Q: The target is the bacterial large ribosomal subunit protein uL29: MKIMELRELTNDELRQKYEDSREELFNLRFQKAMNRLENPLRIKDVRRDIARIKTLITERKKSESSA

The starting binder is an antibody Fv: VH: QVQLVQSGAEVKKPGSSVKVSCKASGYTGRTLVISWVRQAPGQGLEYLGIINFQLDLPNYNEKFKGRVTITADKSTSTAYMELSSLRSEDTAVYYCARMGRSEDAHMGPMAVWGQGTMVTVSS VL: DVVMTQSPLSLPVTLGQPASISCRSSQSLVDDEGNTDLYWFQQRPGQSPRRLIYKASNRDSGVPDRFSGSGSGTDFTLKISRVEAEDVGVYYCMQGVQLPYTFGQGTKLEIK

Predicted complex (target, then binder):
């Protein structure tokens, strides 16, 4: 998911997306351990999304504190 | 704080089946993965299988192929392990153990263990 | 299946002395994300196993700092810097890199 699409989310939506992405990553790793992962590149994409969401959450916290 | 509470001890005859339960008491996360391990008296640890609750996806150690069935009830956060065609060498303590959650430092298998269930198979 | 081999299988130790337990795997325990999927468990007499070390070298919460794990690839060590009476029990290594998970045979630690 592109950073621009993530920036359009509310704080609550962003937090929910973060938790959903962490859950997806957990399940992908489990499927991989069982040799049942159909798209191994999906792990990399989800890890990238998690990192982007985390960065954006930190940015918004800084803006709220400055205000 | 997640605790694993197992069902009580069982005495069984050869050829019968046993079903052991494992409840993840106080579990609030969205991912729950339970492994089953046994230990015969005076022996080491032996992996039986694993289940991912959300995916409803089990895996079994091939050594026990056809005799072990592992299921999960998401509504009660309870896993079940059933071992059929029991033999005297199946006498063991049966443990469940939870995989660590991805958001904490306890990631990886068997982070938290149940109290164990003694299953005795005798004629 | 990955074979896990522990040595020694019996380890008598004097209180206050160091102890060292070796674990070898028949193949690399490094996964494709760079984690080393090696775990150490302690089982005190009459108790359930307790995880001590995850991913080769990380202590679980509440584990005393006298316990340390090290190693990489196929060769691993659990060290106890100063053995205490409460450390009596059986120690197991386990690989988590592939299913089925497999354990070492166990090392029984006893006080001389």
């Amino acid at each position: 998911m592109k950073i621009m699409e993530l920036r359009e989310l509310t704080n609550d939506e962003l937090r929910q997306k973060y938790e959903d992405s962490r859950e997806e990553l957990f399940n992908l790793r489990f499927q991989k351990a069982m040799n049942r992962l159909e798209n191994p590149l999906r792990i990399k994409d989800v890890r990238r999304d998690i990192a982007r969401i985390k960065t954006l959450i930190t940015e918004r916290k800084k803006s709220e504190s400055s205000a | 704080q997640v605790q694993l509470v197992q069902s009580g001890a069982e005495v069984k005859k050869p050829g019968s089946s046993v079903k052991v339960s494992c409840k993840a008491s106080g579990y609030t996360g969205r991912t729950l993965v339970i492994s089953w391990v046994r230990q015969a008296p005076g022996q080491g640890l032996e992996y039986l299988g694993i289940i991912n609750f959300q995916l409803d996806l089990p895996n079994y150690n091939e050594k026990f192929k056809g005799r072990v069935t592992i299921t999960a009830d998401k509504s009660t956060s309870t896993a079940y392990m059933e071992l059929s065609s029991l033999r005297s060498e199946d006498t063991a303590v049966y443990y469940c153990a939870r995989m660590g959650r991805s958001e904490d430092a306890h990631m990886g298998p068997m982070a938290v263990w149940g109290q164990g269930t003694m299953v005795t198979v005798s004629s | 299946d990955v074979v896990m081999t522990q040595s020694p299988l019996s380890l008598p130790v004097t209180l206050g002395q160091p102890a060292s337990i070796s674990c070898r795997s028949s193949q690399s325990l490094v996964d494709d994300e760079g984690n080393t999927d090696l775990y150490w468990f302690q089982q005190r007499p009459g108790q359930s196993p307790r995880r001590l070390i995850y991913k080769a070298s990380n202590r679980d919460s509440g584990v005393p700092d006298r316990f340390s794990g090290s190693g990489s690839g196929t060769d691993f060590t659990l060290k106890i810097s100063r053995v205490e009476a409460e450390d009596v029990g059986v120690y197991y290594c386990m690989q988590g890199v592939q299913l089925p998970y497999t354990f070492g045979q166990g090392t029984k630690l006893e006080i001389k």

Where do they meet?

A: On a mostly helical patch of the target. Numbering sequentially along each chain, target Phe26, Phe30 and Met34 offer the heavy chain a hydrophobic surface, bordered by Arg22, Glu23, Asn27 and Arg29. All structures and binding effects here come from a computer model's assessment of the interface, not from measurement.

Q: What does heavy-chain Val33→Phe do in the first trial?

A: The valine, in CDR-H1, rests against target Phe26 and Phe30. Computed binding goes down, and the variant cannot be placed reliably. A third aromatic ring may be too bulky for that space.

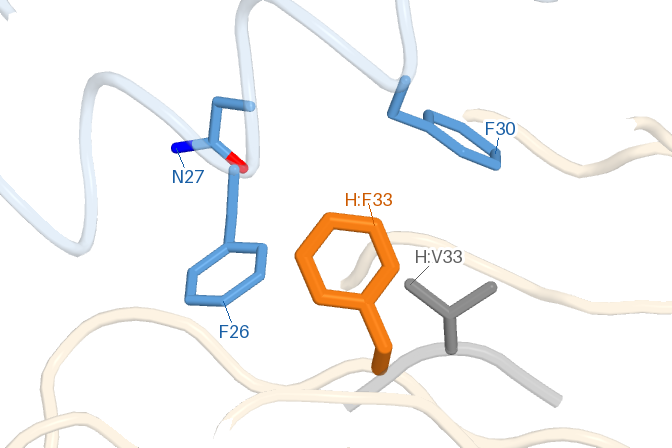
Heavy-chain Val33→Phe beside target Phe26, Asn27 and Phe30, with the old side chain gray, the new one orange and target residues blue. Dashes in these pictures mark polar contacts in a single prediction; the text counts only contacts that most of the models share.

Q: What about heavy-chain Asn59→Leu/Met99→Val/Met107→Trp with light-chain Glu33→Gln?

A: Heavy-chain Asn59 contacts target Met34, Met99 contacts target Phe26, and Met107 has no steady partner. Light-chain Glu33 forms a salt bridge with target Arg29. The set is predicted to be deleterious. No dependable pose emerges, so removal of that charge is only one possible cause.

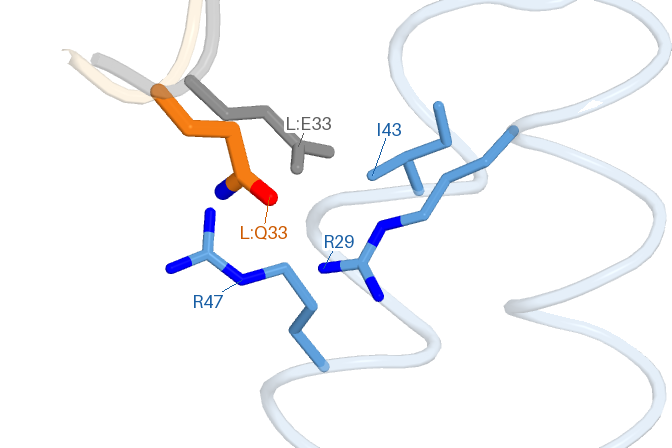
Light-chain Glu33→Gln, overlaid on the parent's pose, with target Arg29, Ile43 and Arg47.

Q: And heavy-chain Gln54→Thr/Leu55→Ile, in CDR-H2?

A: Gln54 hydrogen-bonds to target Glu23 and Asn27, while Leu55 lies against target Asn27 and Gln31. The pair is predicted to be neutral, and the parent sequence stays. Isoleucine keeps the leucine's contacts, but threonine only grazes target Asn27. New contacts elsewhere, including a hydrogen bond from heavy-chain Thr31 to target Glu23, may offset the losses.

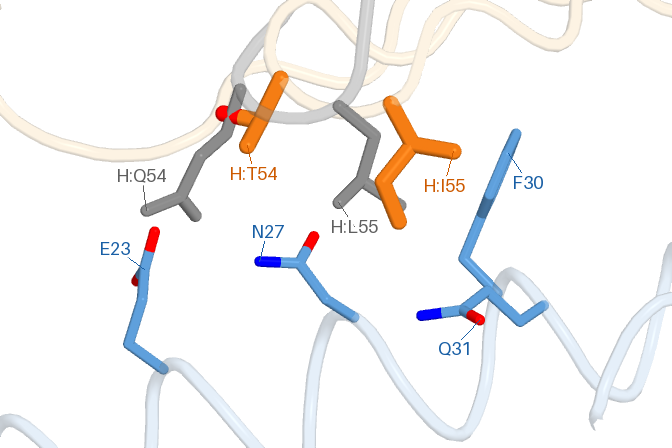
Heavy-chain Gln54→Thr/Leu55→Ile with target Glu23, Asn27 and Gln31.

Q: How does heavy-chain Asn52→Arg fare?

A: This CDR-H2 asparagine hydrogen-bonds to target Asn27 and leans on target Phe30. The predicted loss is large, leaving no trustworthy pose. A long, charged side chain probably cannot fit where the compact amide sits.

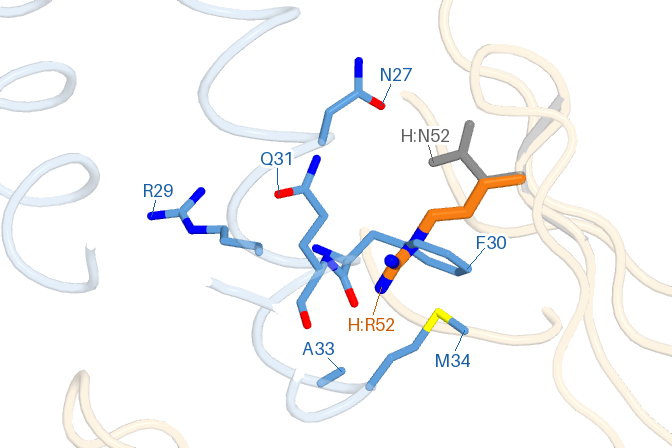
Heavy-chain Asn52→Arg, overlaid on the parent's pose, near target Asn27, Phe30 and Gln31.

Q: What happens with heavy-chain Val33→Ile/Asn52→Ser/Leu55→His/Asp104→Thr?

A: The first three residues together cover target Phe26, Asn27, Phe30 and Gln31, while Asp104 only brushes target Arg22. Computed binding drops sharply, and the pose is uncertain. Disturbing several central contacts at once could explain it, but no single edit can be blamed.

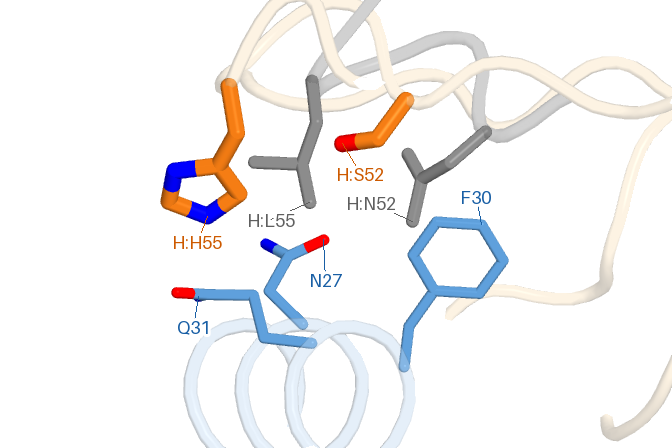
Heavy-chain Asn52→Ser/Leu55→His with target Asn27, Phe30 and Gln31.

Q: And heavy-chain Pro58→Leu/Ala105→Gly?

A: Pro58, in CDR-H2, grazes target Met34, and Ala105, in CDR-H3, has no stable contact. Computed binding goes up, making this the parent sequence. Neither new residue adds a contact, but heavy-chain Thr31 gains hydrogen bonds to target Glu23 and Asn27, while CDR-H3 loses backbone bonds to target Arg22. The loops may settle differently, though the contacts do not reveal which edit matters.

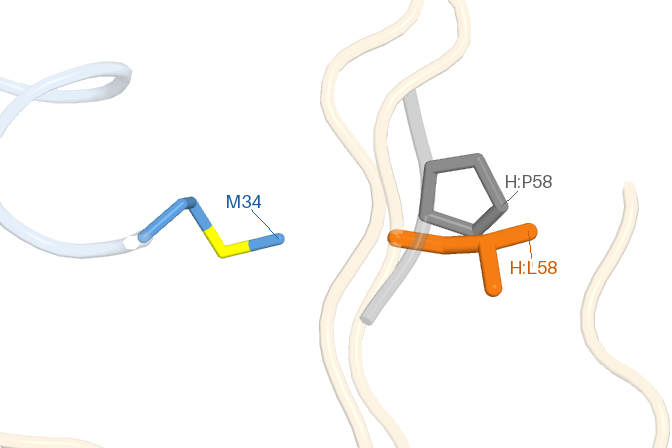
Heavy-chain Pro58→Leu with target Met34.

Q: What comes of heavy-chain Thr31→Pro/Met99→Asp/Gly100→Ala/Glu103→Lys?

A: Thr31 makes those hydrogen bonds and, like Met99, contacts target Phe26, which Gly100 just reaches. Glu103 pairs with target Arg22. The variant is inferior by the score. Pro31 keeps only the contact with target Phe26, Asp99 scarcely meets that ring, and the other two have no steady partner. Lost polar bonds and a charge beside an aromatic surface may both contribute.

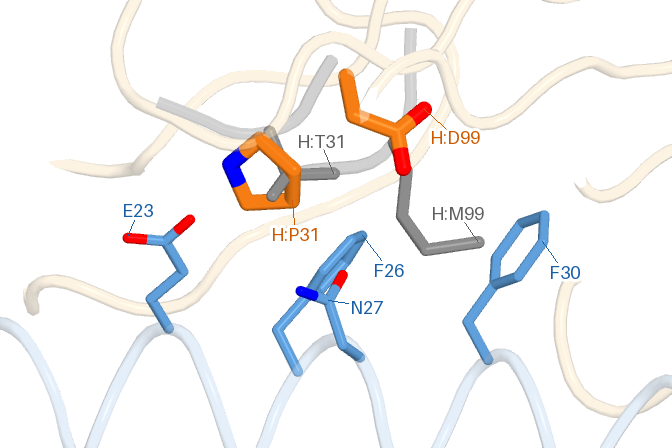
Heavy-chain Thr31→Pro/Met99→Asp with target Glu23, Phe26 and Asn27.

Q: How about heavy-chain Arg30→Gly/Val33→Ile/Ile50→Pro/Arg101→Lys?

A: Arg30 and Arg101 form salt bridges with target Glu19 and Glu23, respectively, and Val33, Ile50 and Arg101 meet the target's phenylalanines. The combination is predicted to be strongly deleterious, with no reliable placement. Glycine cannot keep a salt bridge and proline may distort the backbone, but their effects are not separated.

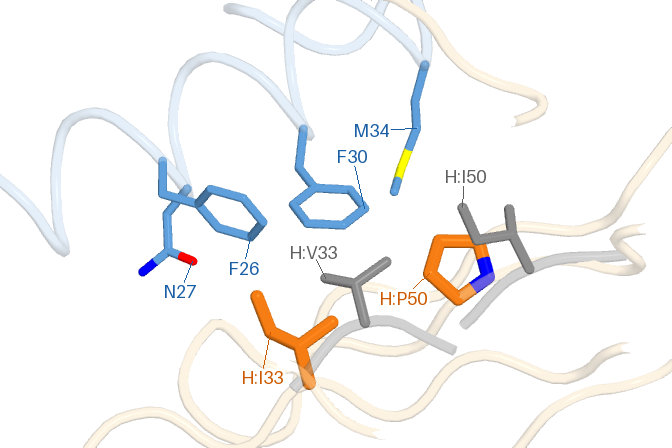
Heavy-chain Val33→Ile/Ile50→Pro with target Phe26, Phe30 and Met34.

Q: What does heavy-chain Asn52→Trp/Leu58→Phe/Arg101→His/Ser102→Trp do?

A: In order, the old residues meet target Asn27 and Phe30, Met34 faintly, Glu23 and Phe26, and Arg22. Computed binding goes down. Both tryptophans make broad contact, but position 52 loses its hydrogen bond, His101 trades a salt bridge for a hydrogen bond, and Phe58 stays peripheral. The extra bulk apparently fails to repay the lost polar pairings.

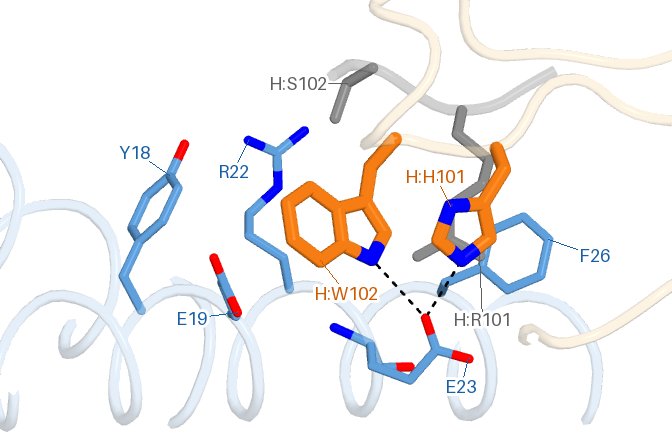
Heavy-chain Arg101→His/Ser102→Trp with target Glu19, Arg22, Glu23 and Phe26.

Q: And heavy-chain Asn59→Tyr alone?

A: In this parent sequence, Asn59 only skims target Met34. The result is a predicted loss. Tyrosine engages the methionine no more closely, and the contacts offer no clear explanation.

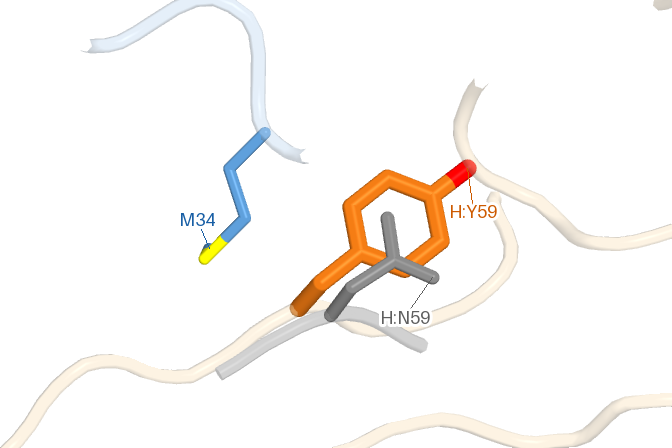
Heavy-chain Asn59→Tyr with target Met34.

Q: What about heavy-chain Ile50→Met?

A: Ile50 sits against target Phe30. Methionine is inferior by the score. It still meets the ring, but heavy-chain Thr31 loses its bond to target Asn27, and heavy-chain Arg101 its salt bridge to target Glu23. The stiffer, branched isoleucine may hold the interface in better register.

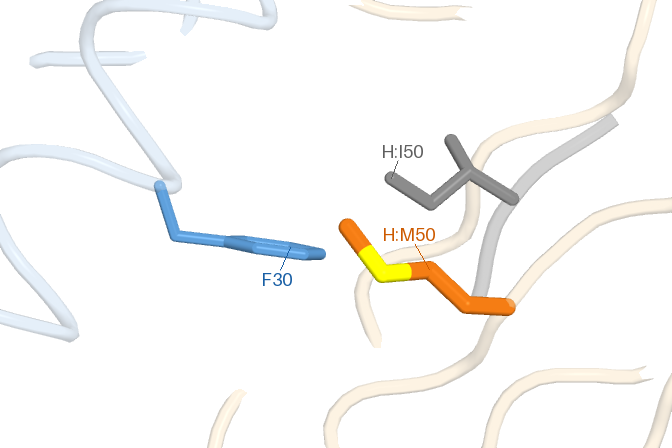
Heavy-chain Ile50→Met with target Phe30.

Q: How does heavy-chain Leu57→Ser compare?

A: Leu57 covers target Phe30 and Met34. The edit is predicted to be deleterious. Serine makes only glancing contact with those residues and target Arg36, and is probably too small and polar for this patch.

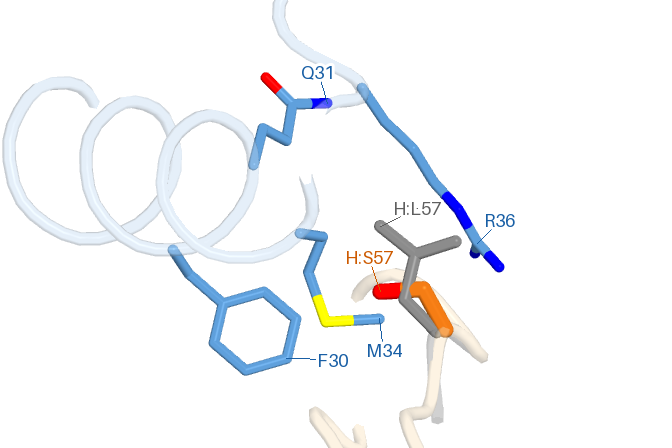
Heavy-chain Leu57→Ser with target Phe30, Met34 and Arg36.

Q: And heavy-chain Asn52→Tyr?

A: Asn52 still links target Asn27 and Phe30. Computed binding falls. Tyrosine keeps both interactions and reaches target Phe26, but heavy-chain Thr31 loses its hydrogen bonds to target Glu23 and Asn27. The ring may crowd the neighboring loop.

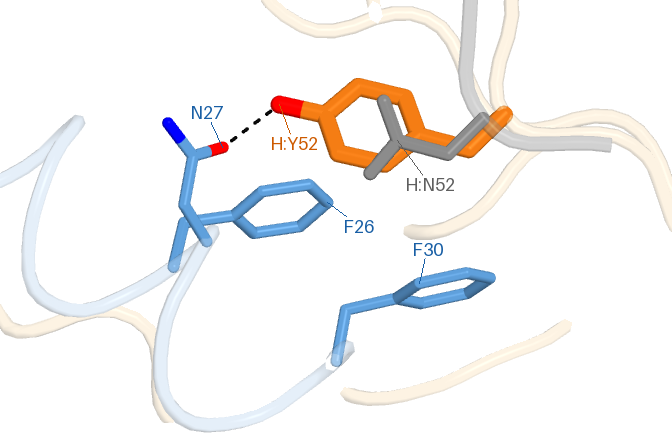
Heavy-chain Asn52→Tyr with target Phe26, Asn27 and Phe30.

Q: What happens with heavy-chain Gly29→Ser/Met99→Leu/Arg101→Ile/Met107→Leu?

A: Gly29 and Met107 lack steady contacts. Met99 and Arg101 touch target Phe26, and the arginine also pairs with target Glu23. The set is predicted to be beneficial and becomes the parent sequence. Both leucines meet target Phe26 and Phe30, with Leu107 also reaching target Arg29. Ile101 lies along target Arg22, Glu23 and Phe26, making a backbone hydrogen bond with that arginine, while Ser29 stays unengaged. Fuller hydrophobic coverage by CDR-H3 plausibly outweighs the lost salt bridge and heavy-chain Thr31 hydrogen bonds, though no edit is isolated.

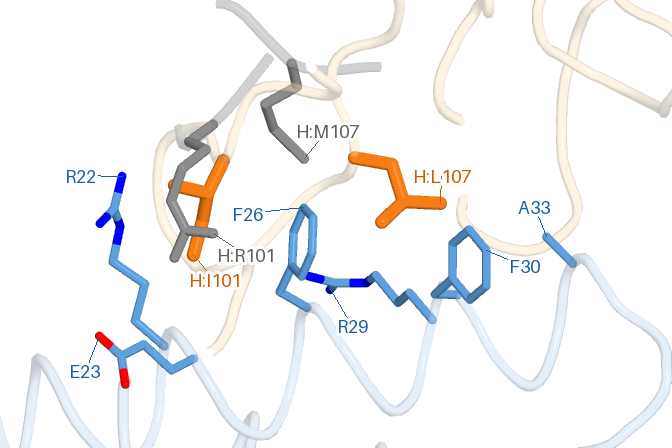
Heavy-chain Arg101→Ile/Met107→Leu with target Arg22, Phe26, Arg29 and Phe30.

Q: And heavy-chain Asn52→Val/Leu99→Arg/Gly100→Leu/Gly105→Ala?

A: Asn52 bonds to target Asn27, Leu99 contacts both target phenylalanines, and Gly100 brushes target Phe26. Gly105 now makes backbone hydrogen bonds with target Phe26 and Arg29. A large predicted loss follows, without a credible pose. Burying a charge, crowding the loop and removing the amide are all possible causes.

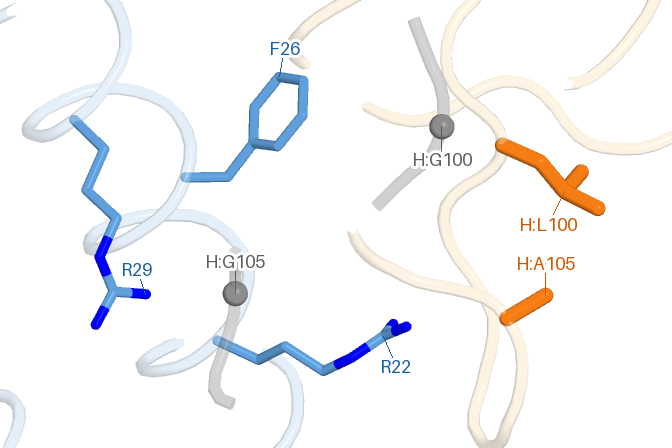
Heavy-chain Gly100→Leu/Gly105→Ala, overlaid on the parent's pose, with target Arg22, Phe26 and Arg29.

Q: What does heavy-chain Gly108→Asn do?

A: This CDR-H3 glycine has no lasting contact with the target. The variant is superior by the score and is carried forward. Asparagine has no steady partner either, although heavy-chain Arg30 gains a backbone bond with target Glu23, and heavy-chain Leu57 replaces Asn59 against target Met34. An effect on loop shape is possible, but the contacts do not settle it.

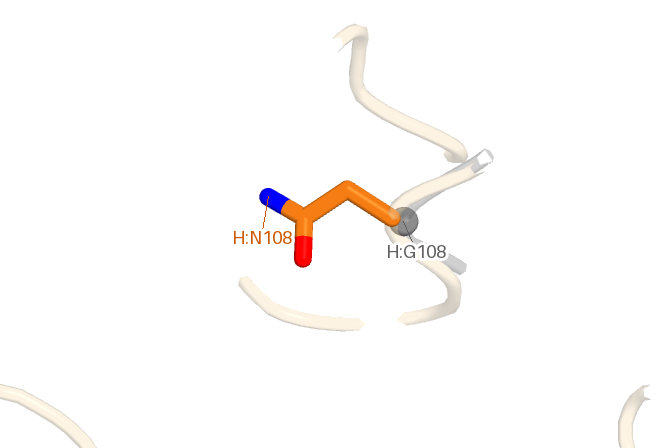
Heavy-chain Gly108→Asn, with no target residue near enough to draw.

Q: How about heavy-chain Ile101→Tyr?

A: Ile101 spans target Arg22, Glu23 and Phe26. Computed binding goes down. Tyrosine touches the same residues but loses the backbone hydrogen bond with target Arg22, suggesting that the larger ring shifts the loop.

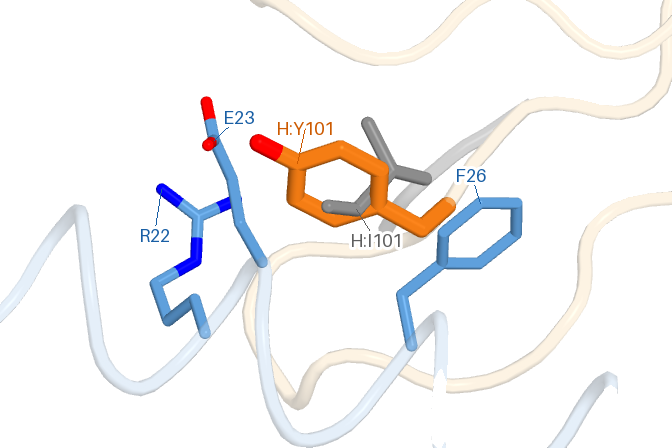
Heavy-chain Ile101→Tyr with target Arg22, Glu23 and Phe26.

Q: And heavy-chain Ile101→Leu/Gly105→Lys?

A: Ile101 has those same contacts, and Gly105 makes its backbone bonds with target Phe26 and Arg29. Computed binding falls steeply. Leu101 has no steady contact, while Lys105 loses the bond to target Phe26, lies against that residue and brings its positive charge close to target Arg22. Repulsion and a displaced loop are plausible, and either edit could contribute.

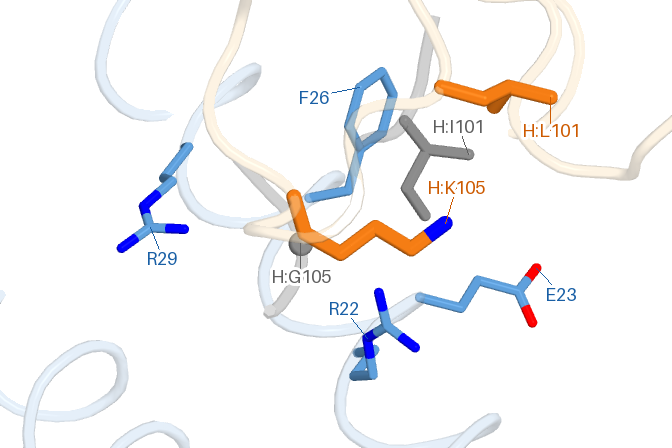
Heavy-chain Ile101→Leu/Gly105→Lys with target Arg22, Phe26 and Arg29.

Q: Which design comes out best overall?

A: The one carrying heavy-chain Gly29→Ser/Pro58→Leu/Met99→Leu/Arg101→Ile/Ala105→Gly/Met107→Leu/Gly108→Asn. Its computed binding is far above that of the start, although confidence in the modelled interface is only moderate.

Its sequence is: VH: QVQLVQSGAEVKKPGSSVKVSCKASGYTSRTLVISWVRQAPGQGLEYLGIINFQLDLLNYNEKFKGRVTITADKSTSTAYMELSSLRSEDTAVYYCARLGISEDGHLNPMAVWGQGTMVTVSS VL: DVVMTQSPLSLPVTLGQPASISCRSSQSLVDDEGNTDLYWFQQRPGQSPRRLIYKASNRDSGVPDRFSGSGSGTDFTLKISRVEAEDVGVYYCMQGVQLPYTFGQGTKLEIK

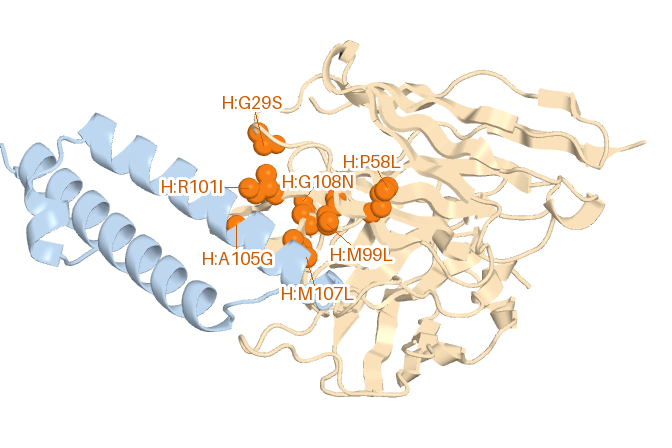
The final complex, with the target pale blue, the binder pale orange and side chains that differ from the start as orange spheres.

Q: So what does this target want from a binder?

A: The predictions favor medium-sized aliphatic side chains around target Phe26, Phe30 and Met34, supplied by heavy-chain Val33, Ile50, Leu57, Leu99, Ile101 and Leu107. They also favor a compact amide at heavy-chain 52, facing target Asn27: every variant replacing it is inferior, though only arginine and tyrosine are tried alone. Glycine at heavy-chain 105 seems to suit a close backbone approach.

Around the rim, the favored design matches charges. Heavy-chain Arg30 pairs with target Asp20 and Glu23, heavy-chain Asp104 with target Lys54, and light-chain Glu33 with target Arg29, Lys32 and Arg47.

The predictions argue against aromatic replacements at heavy-chain 33, 52, 59 and 101, methionine at 50 and serine at 57. Less firmly, since the evidence comes from combined edits, they disfavor a charge at heavy-chain 99, beside the target's phenylalanines, and a lysine at heavy-chain 105, near target Arg22.